Interviewer: A phenylalanine sits in a loop between two helices of the target, an IS116/IS110/IS902 family transposase from bacteria, and an 89-residue minibinder is modelled against it.

The target is: MTLDELANMPLQELDDWLQQLGKGHFKDSEKLAQTIQAAIRGSYRLSKLQQDSVNVILGLLAREIRNLEKMIKEIDKAIEDMVETIPEYQCLTSIPGVGKVYAAGIIAEIGQIERFKDHPQVAKFAGLNWRKKQSGNSNSQHTSLVNRGNRYLRYYLVEAANSVRRYDDEYKDFYKKKYHEVPKHQHKQAIVLTARKFVRLVVVLLRNHQLYTPPRRLMEDN

The starting binder is: GLSLKQRAFREMDRRIAAAQRRFPGEKHAITYAIQRAIYEKVIANWFDPNADEEEALMSPEAREKYLADFYEVLDAFERPFIREFERLQ

Modelled complex:
Amino acid sequence: MTLDELANMPLQELDDWLQQLGKGHFKDSEKLAQTIQAAIRGSYRLSKLQQDSVNVILGLLAREIRNLEKMIKEIDKAIEDMVETIPEYQCLTSIPGVGKVYAAGIIAEIGQIERFKDHPQVAKFAGLNWRKKQSGNSNSQHTSLVNRGNRYLRYYLVEAANSVRRYDDEYKDFYKKKYHEVPKHQHKQAIVLTARKFVRLVVVLLRNHQLYTPPRRLMEDN
Amino acid sequence: GLSLKQRAFREMDRRIAAAQRRFPGEKHAITYAIQRAIYEKVIANWFDPNADEEEALMSPEAREKYLADFYEVLDAFERPFIREFERLQ
Repeated sequence: MTLDELANMPLQELDDWLQQLGKGHFKDSEKLAQTIQAAIRGSYRLSKLQQDSVNVILGLLAREIRNLEKMIKEIDKAIEDMVETIPEYQCLTSIPGVGKVYAAGIIAEIGQIERFKDHPQVAKFAGLNWRKKQSGNSNSQHTSLVNRGNRYLRYYLVEAANSVRRYDDEYKDFYKKKYHEVPKHQHKQAIVLTARKFVRLVVVLLRNHQLYTPPRRLMEDN
Repeated sequence: GLSLKQRAFREMDRRIAAAQRRFPGEKHAITYAIQRAIYEKVIANWFDPNADEEEALMSPEAREKYLADFYEVLDAFERPFIREFERLQ
């Protein structure tokens, strides 16, 4: 027996079935039969209305997503074309593992490197600072907001550092060393420290308008 | 101690939850709602508002038979709902 069969059954037939099934316990099986059929029939109208509305909304959302994806591609292409001729972009992309997106993001969020006195200021601006001032942690909520700073720059620096450690043996070895120095949160600890090391390189290359071709540091990679 | 009517509502909730685990997803939301609505009306038509007083006069064996008869009604309605859930899969 299906819901359609219950809804379309003659009322007396449904009432008779309820009387037999209920064994005399139903107070008013005819009213119950009417209520059951009304509930099922009402759901047909509600289901169709909800389904039609949901299908229209889904179609509009899918079109909007495709349009946004196209616009993102056009913006990415325009940014790439503009930054590819910038000396700072070439300096950063010369680092093995630093791609176009991360290089462009780092330059966009840093702006002029001369606004920072040194690499610790860049790391602080990105929020790559540890919040350990004392072992009692209840008093340090305002002074330990390591997550403050430019979260976009932090994202680009961390992701770039994570890529560089796969392509550069010095960064790979540094990451491994820091990874094994702690018993918990090994990746998070190691990657933040690797990102701070990477900030030093970024600052040197940008300040000196220099490609990544250090003669001594990379001889081990060769 | 739960009353017979409270036990019936608890069994209804258990059966609807089992249906939700077996047939998950938003496409079934209306079917769950109909199932609950029908079960609530079946309970209201079966159990007297004063059932607690009449229940106190029933033997333990009579109470269990009363619930068993009620559960057969829920079983009978469960089959149409299972078929509807399967149709919507």

How are edits to this binder judged?

Designer: Every effect comes from comparing the scores of predicted interfaces, so structures and outcomes alike are computed rather than measured.

Interviewer: Take Lys41→Leu + Asp69→Ser. Lys41, in binder helix 2, touches target Thr35, and Asp69, in helix 4, forms a salt bridge with target Lys23. What happens?

Designer: Predicted binding is unchanged, so the start remains the working design. Leucine still meets Thr35, while serine hardly reaches Lys23, suggesting that the bridge is dispensable.

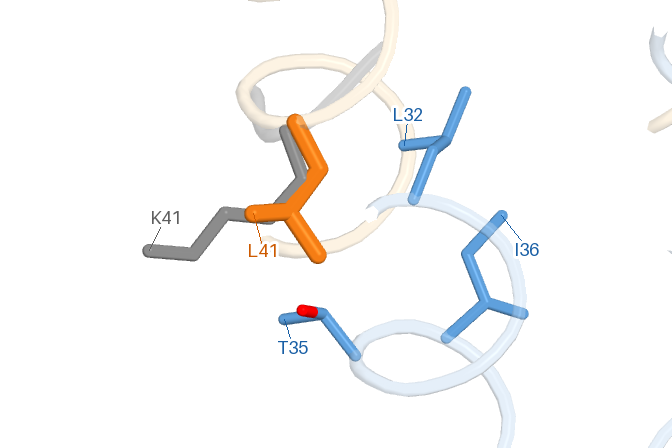
Lys41→Leu, with the old side chain gray, the new one orange, and target Leu32, Thr35 and Ile36 blue. Here and below, any dashes link polar atoms that lie close in one sampled model; the text follows the consensus of the predictions, so the two can differ.

Interviewer: And Asn45→Lys? This helix 2 asparagine rests on target Phe26 and Leu32 and hydrogen-bonds to the backbone of Lys27 and Asp28.

Designer: It is predicted to be damaging. No reliable pose emerges, but lysine is probably too long to make asparagine's side-chain bonds.

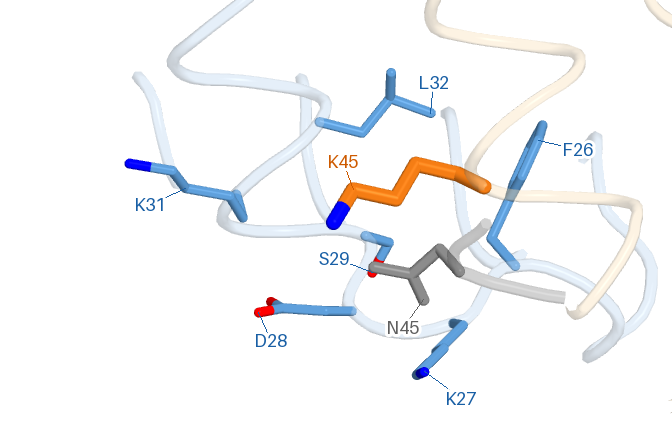
Asn45→Lys beside target Phe26, Lys27, Asp28 and Leu32.

Interviewer: What about Lys41→His + Phe77→His? Lys41 meets target Thr35, while Phe77, in helix 4, lies against target Trp17, Leu18 and Ile36.

Designer: That design is far inferior by the score, and its placement is uncertain. I suspect polar histidine suits Phe77's greasy surroundings poorly, though the edits aren't separated.

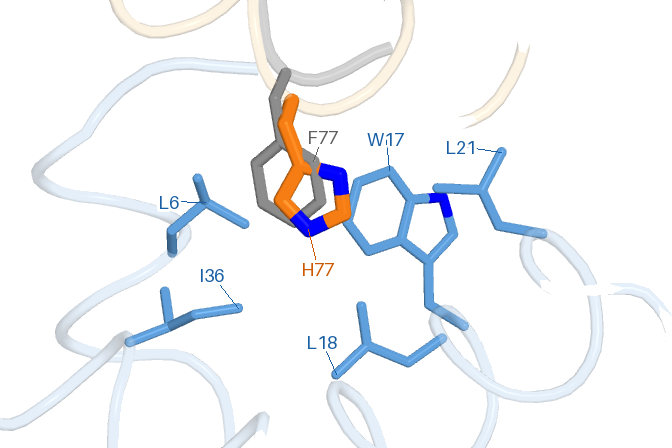
Phe77→His, overlaid on the earlier pose, near target Trp17, Leu18 and Ile36.

Interviewer: Asp69→Lys reverses the charge paired with target Lys23. How does it fare?

Designer: Predicted binding is reduced, with no dependable pose. Since the design with serine here holds level, repulsion is a likelier cause than the missing bridge.

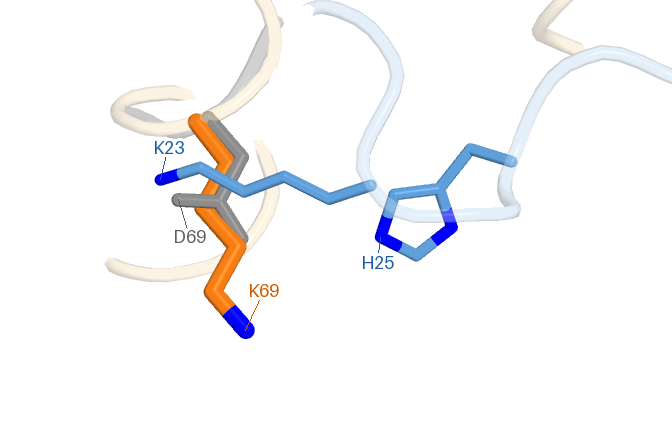
Asp69→Lys, overlaid on the earlier pose, near target Lys23 and His25.

Interviewer: And Ile34→Met + Arg83→Tyr? Ile34, in helix 2, touches target Ser43, and Arg83, in helix 4, touches target Met1.

Designer: The pair is predicted to be tolerated, but isn't kept. Methionine adds target Leu3 and Ile40, and tyrosine adds Thr2, without evident benefit.

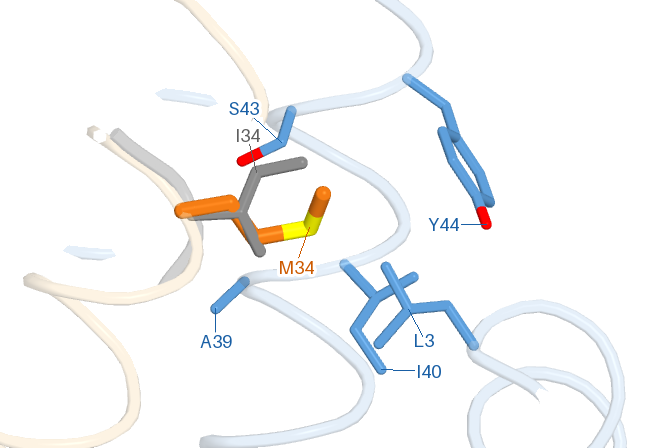
Ile34→Met near target Leu3, Ile40 and Ser43, with the old binder superimposed.

Interviewer: Consider Asn45→Ser + Trp46→Phe. Asn45 bonds to the target loop, where its neighbour Trp46 covers Gly22, His25 and Phe26.

Designer: Predicted binding is unchanged, and the working design stays. Serine loses the bond to target Asp28 but holds Lys27's backbone, and phenylalanine covers what tryptophan does, which may suffice.

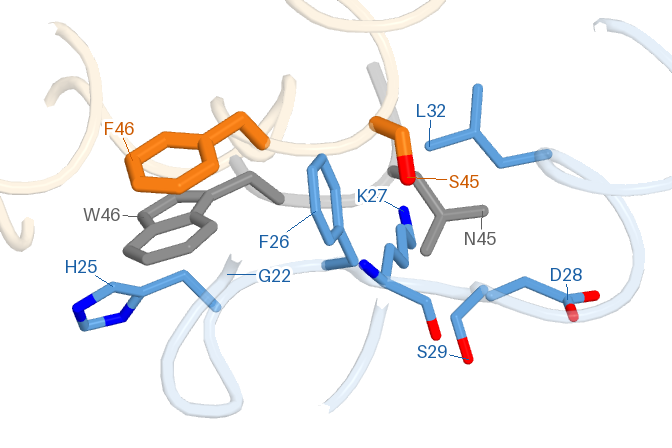
Asn45→Ser + Trp46→Phe beside target His25, Phe26 and Lys27.

Interviewer: What does Ile34→Leu do at the contact with target Ser43?

Designer: It is superior by the score and enters the working design. Leucine also reaches target Ala39 and Ile40, and binder Ile30 now meets Ser43. Branching farther from the backbone may fit this target helix better.

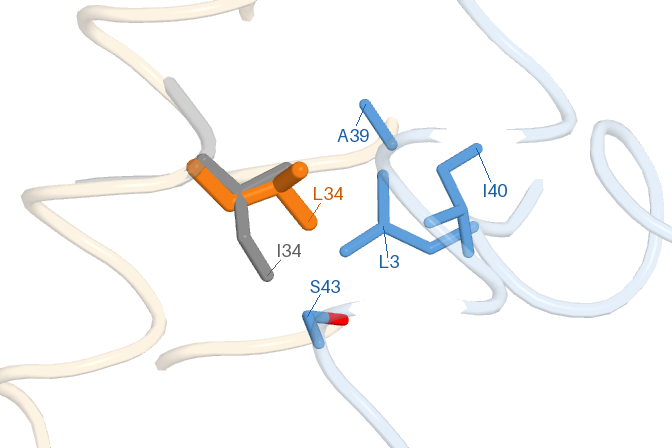
Ile34→Leu beside target Ala39, Ile40 and Ser43.

Interviewer: And Ile38→Leu + Phe77→Trp? Ile38, in helix 2, sits on target Ile36 and Ile40, adjoining Phe77's patch.

Designer: Predicted binding is sharply reduced. There is no trustworthy pose, but both replacements are hydrophobic, so shape is the likely problem.

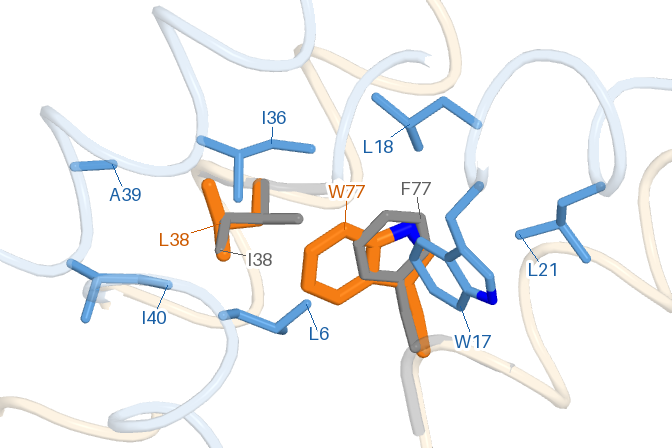
Ile38→Leu + Phe77→Trp, overlaid on the earlier pose, near target Trp17, Ile36 and Ile40.

Interviewer: What of Phe77→Trp alone, against target Trp17, Leu18 and Ile36?

Designer: It is inferior by the score. Tryptophan trades target Leu18 for Leu6, perhaps being too bulky to sit as phenylalanine does. The milder loss suggests that Ile38→Leu adds harm in the pair.

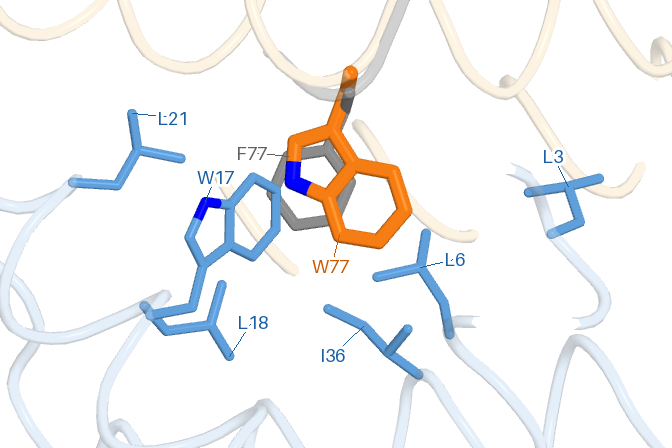
Phe77→Trp near target Leu6, Trp17 and Leu18, with the old binder superimposed.

Interviewer: And Trp46→Phe alone, over target Gly22, His25 and Phe26?

Designer: It is predicted to be tolerated, though not adopted. The smaller ring leaves Gly22 but retains His25 and Phe26, apparently the more important partners.

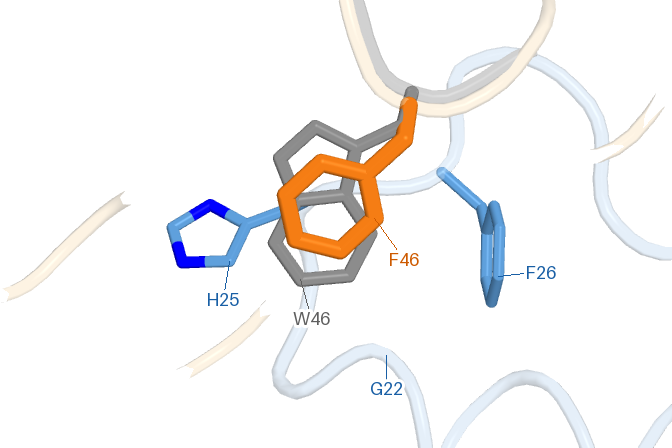
Trp46→Phe near target Gly22, His25 and Phe26, with the old binder superimposed.

Interviewer: How about Trp46→His + Tyr66→Thr? Tyr66, in helix 4, shares target His25 with Trp46.

Designer: Together they are predicted to be very damaging, and the binder cannot be placed confidently. Losing both large rings may leave the target loop unsupported.

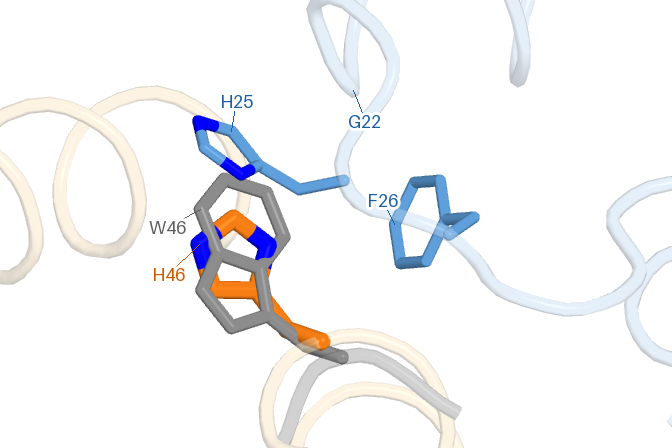
Trp46→His, overlaid on the earlier pose, near target Gly22, His25 and Phe26.

Interviewer: Take Lys41→Ala + Pro80→Ile. Lys41 touches target Thr35, and Pro80, in helix 4, touches target Met1, Thr2, Leu3 and Leu6.

Designer: Predicted binding is improved, and both edits carry forward. Alanine only grazes target Leu32 and Thr35, while isoleucine keeps proline's partners. Replacing proline may steady the helix, and alanine also favors helices, so either could contribute.

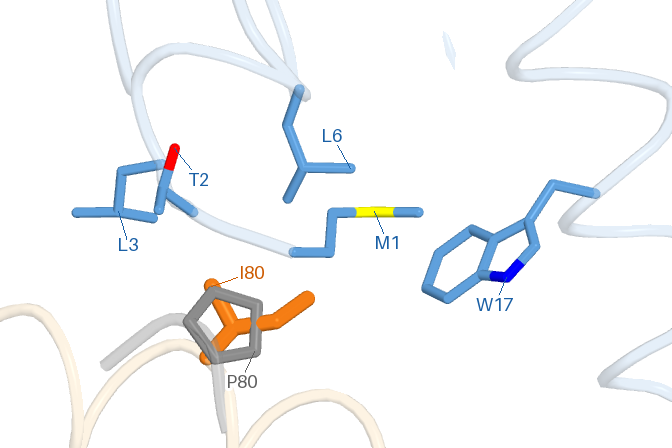
Pro80→Ile beside target Met1, Thr2, Leu3 and Leu6.

Interviewer: And Phe47→Glu + Asp69→Asn? Phe47, in helix 2, brushes target Lys27, and Asp69 pairs with target Lys23.

Designer: This design is inferior by the score. Glutamate gains a backbone hydrogen bond with target His25, but the salt bridge goes, as does binder Ala44's bond to Lys27. Other designs lose each harmlessly, so the contacts give no clear explanation.

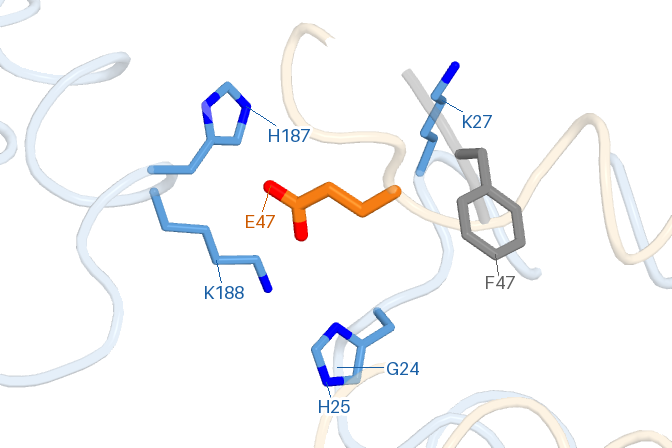
Phe47→Glu near target His25 and Lys27, with the old binder superimposed.

Interviewer: What does Phe77→Asn do on the patch of target Trp17, Leu18 and Ile36?

Designer: Predicted binding is greatly reduced. Asparagine makes no lasting contact, presumably being too short and polar for this surface.

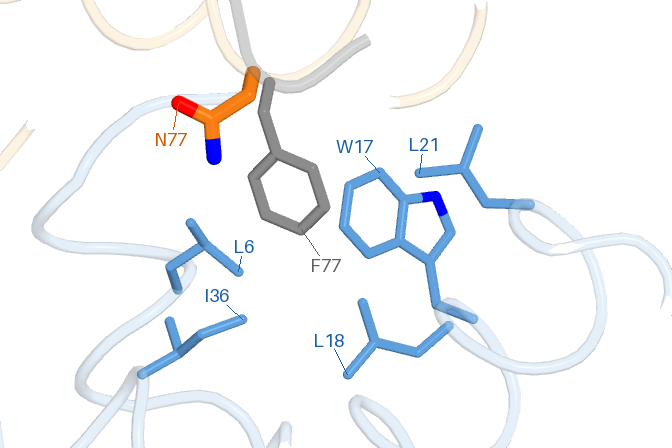
Phe77→Asn near target Trp17, Leu18 and Ile36.

Interviewer: And Leu34→Tyr + Asn45→Lys? Leu34 now touches target Leu3, Ala39, Ile40 and Ser43, while Asn45 bonds to the target loop.

Designer: The combination is predicted to be damaging. The pose shifts, with tyrosine keeping leucine's partners. Lysine retains the backbone pairing with target Lys27 but loses the side-chain bonds, a plausible cause given its result alone.

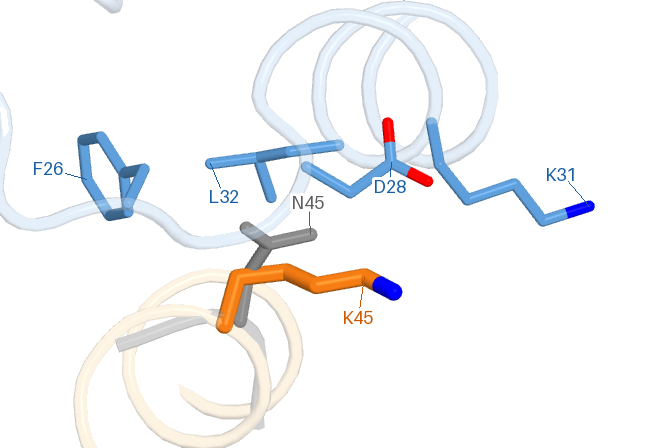
Asn45→Lys near target Phe26, Lys31 and Leu32, with the old binder superimposed.

Interviewer: What about Val42→Leu + Asp48→Gly? Val42, in helix 2, meets target Phe26 and Leu32, and Asp48, in a binder loop, skims target Lys27.

Designer: They are predicted to be advantageous, and both join the working design. Their partners stay the same, but the binder shifts, its Glu54 forming a salt bridge with target Lys27 and its Phe77 reaching target Leu21. A larger hydrophobic side chain or a more flexible loop could be responsible.

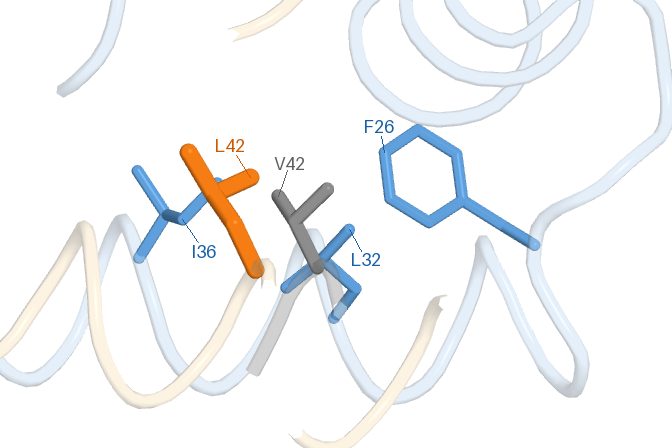
Val42→Leu beside target Phe26, Leu32 and Ile36.

Interviewer: Consider Ile30→Val + Val73→Glu. Ile30, in helix 2, spans target Ser43, Leu46, Ser47 and Gln50, and Val73, in helix 4, contacts target Leu21 and Phe26.

Designer: The result is far inferior by the score. Valine loses Ser47 and Gln50, and glutamate presses a charge against Leu21 and Phe26. Both could be costly.

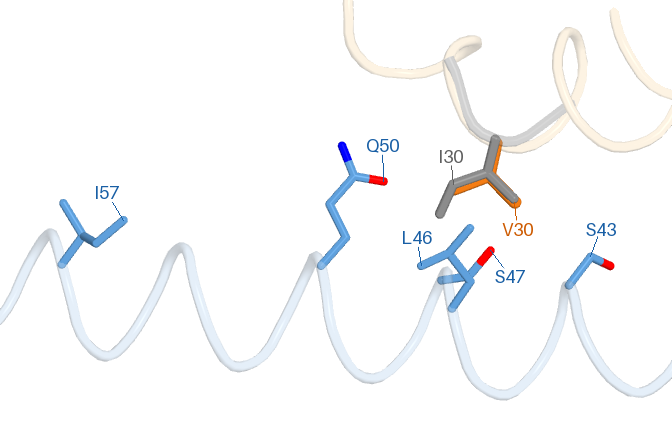
Ile30→Val near target Ser43, Leu46, Ser47 and Gln50.

Interviewer: And Trp46→Met + Ile80→Tyr? Trp46 covers target Gly22, His25 and Phe26, and Ile80 covers the target's N-terminus.

Designer: Predicted binding is strongly reduced. Methionine loses Gly22, and tyrosine adds target Trp17. Phenylalanine at 46 can lose Gly22 harmlessly, so I suspect the missing ring or crowding at 80.

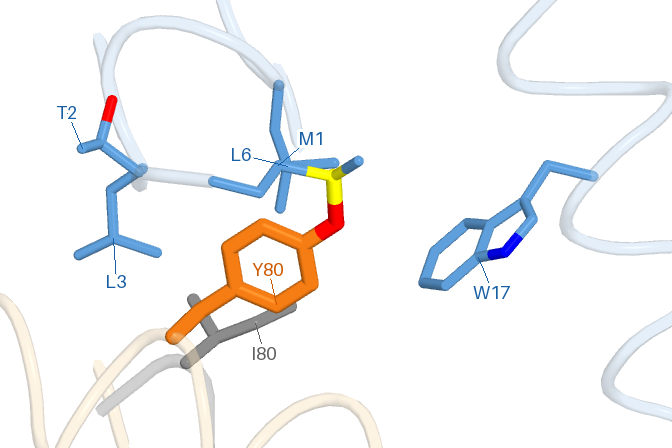
Ile80→Tyr beside target Met1, Leu3, Leu6 and Trp17.

Interviewer: Which design ranks highest overall?

Designer: The one carrying Ile34→Leu + Lys41→Ala + Val42→Leu + Asp48→Gly + Pro80→Ile. It is far superior to the start by the score, with a confidently predicted interface.

Its sequence is: GLSLKQRAFREMDRRIAAAQRRFPGEKHAITYALQRAIYEALIANWFGPNADEEEALMSPEAREKYLADFYEVLDAFERIFIREFERLQ

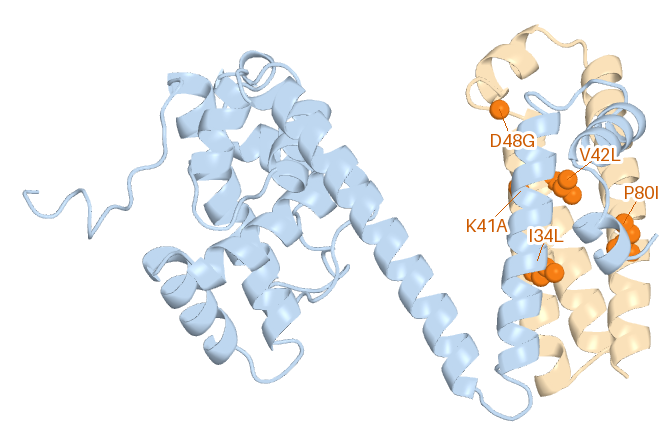
The final complex, with the target pale blue, the binder pale orange and the changed side chains as orange spheres.

Interviewer: So what does this target want from a binder?

Designer: The predictions favor well-fitted hydrophobic side chains along binder helices 2 and 4. The clearest cases are phenylalanine at 77, against target Trp17, Leu18, Leu21 and Ile36, and leucine at 34. Paired edits lend less direct support to isoleucine at 30, 38 and 80, leucine at 42 and valine at 73.

At the loop around target Phe26, they favor a short hydrogen-bonding side chain at binder position 45 and tryptophan or phenylalanine at 46. They argue against lysine at 45 or 69, a polar or oversized residue at 77, and probably a charge at 73.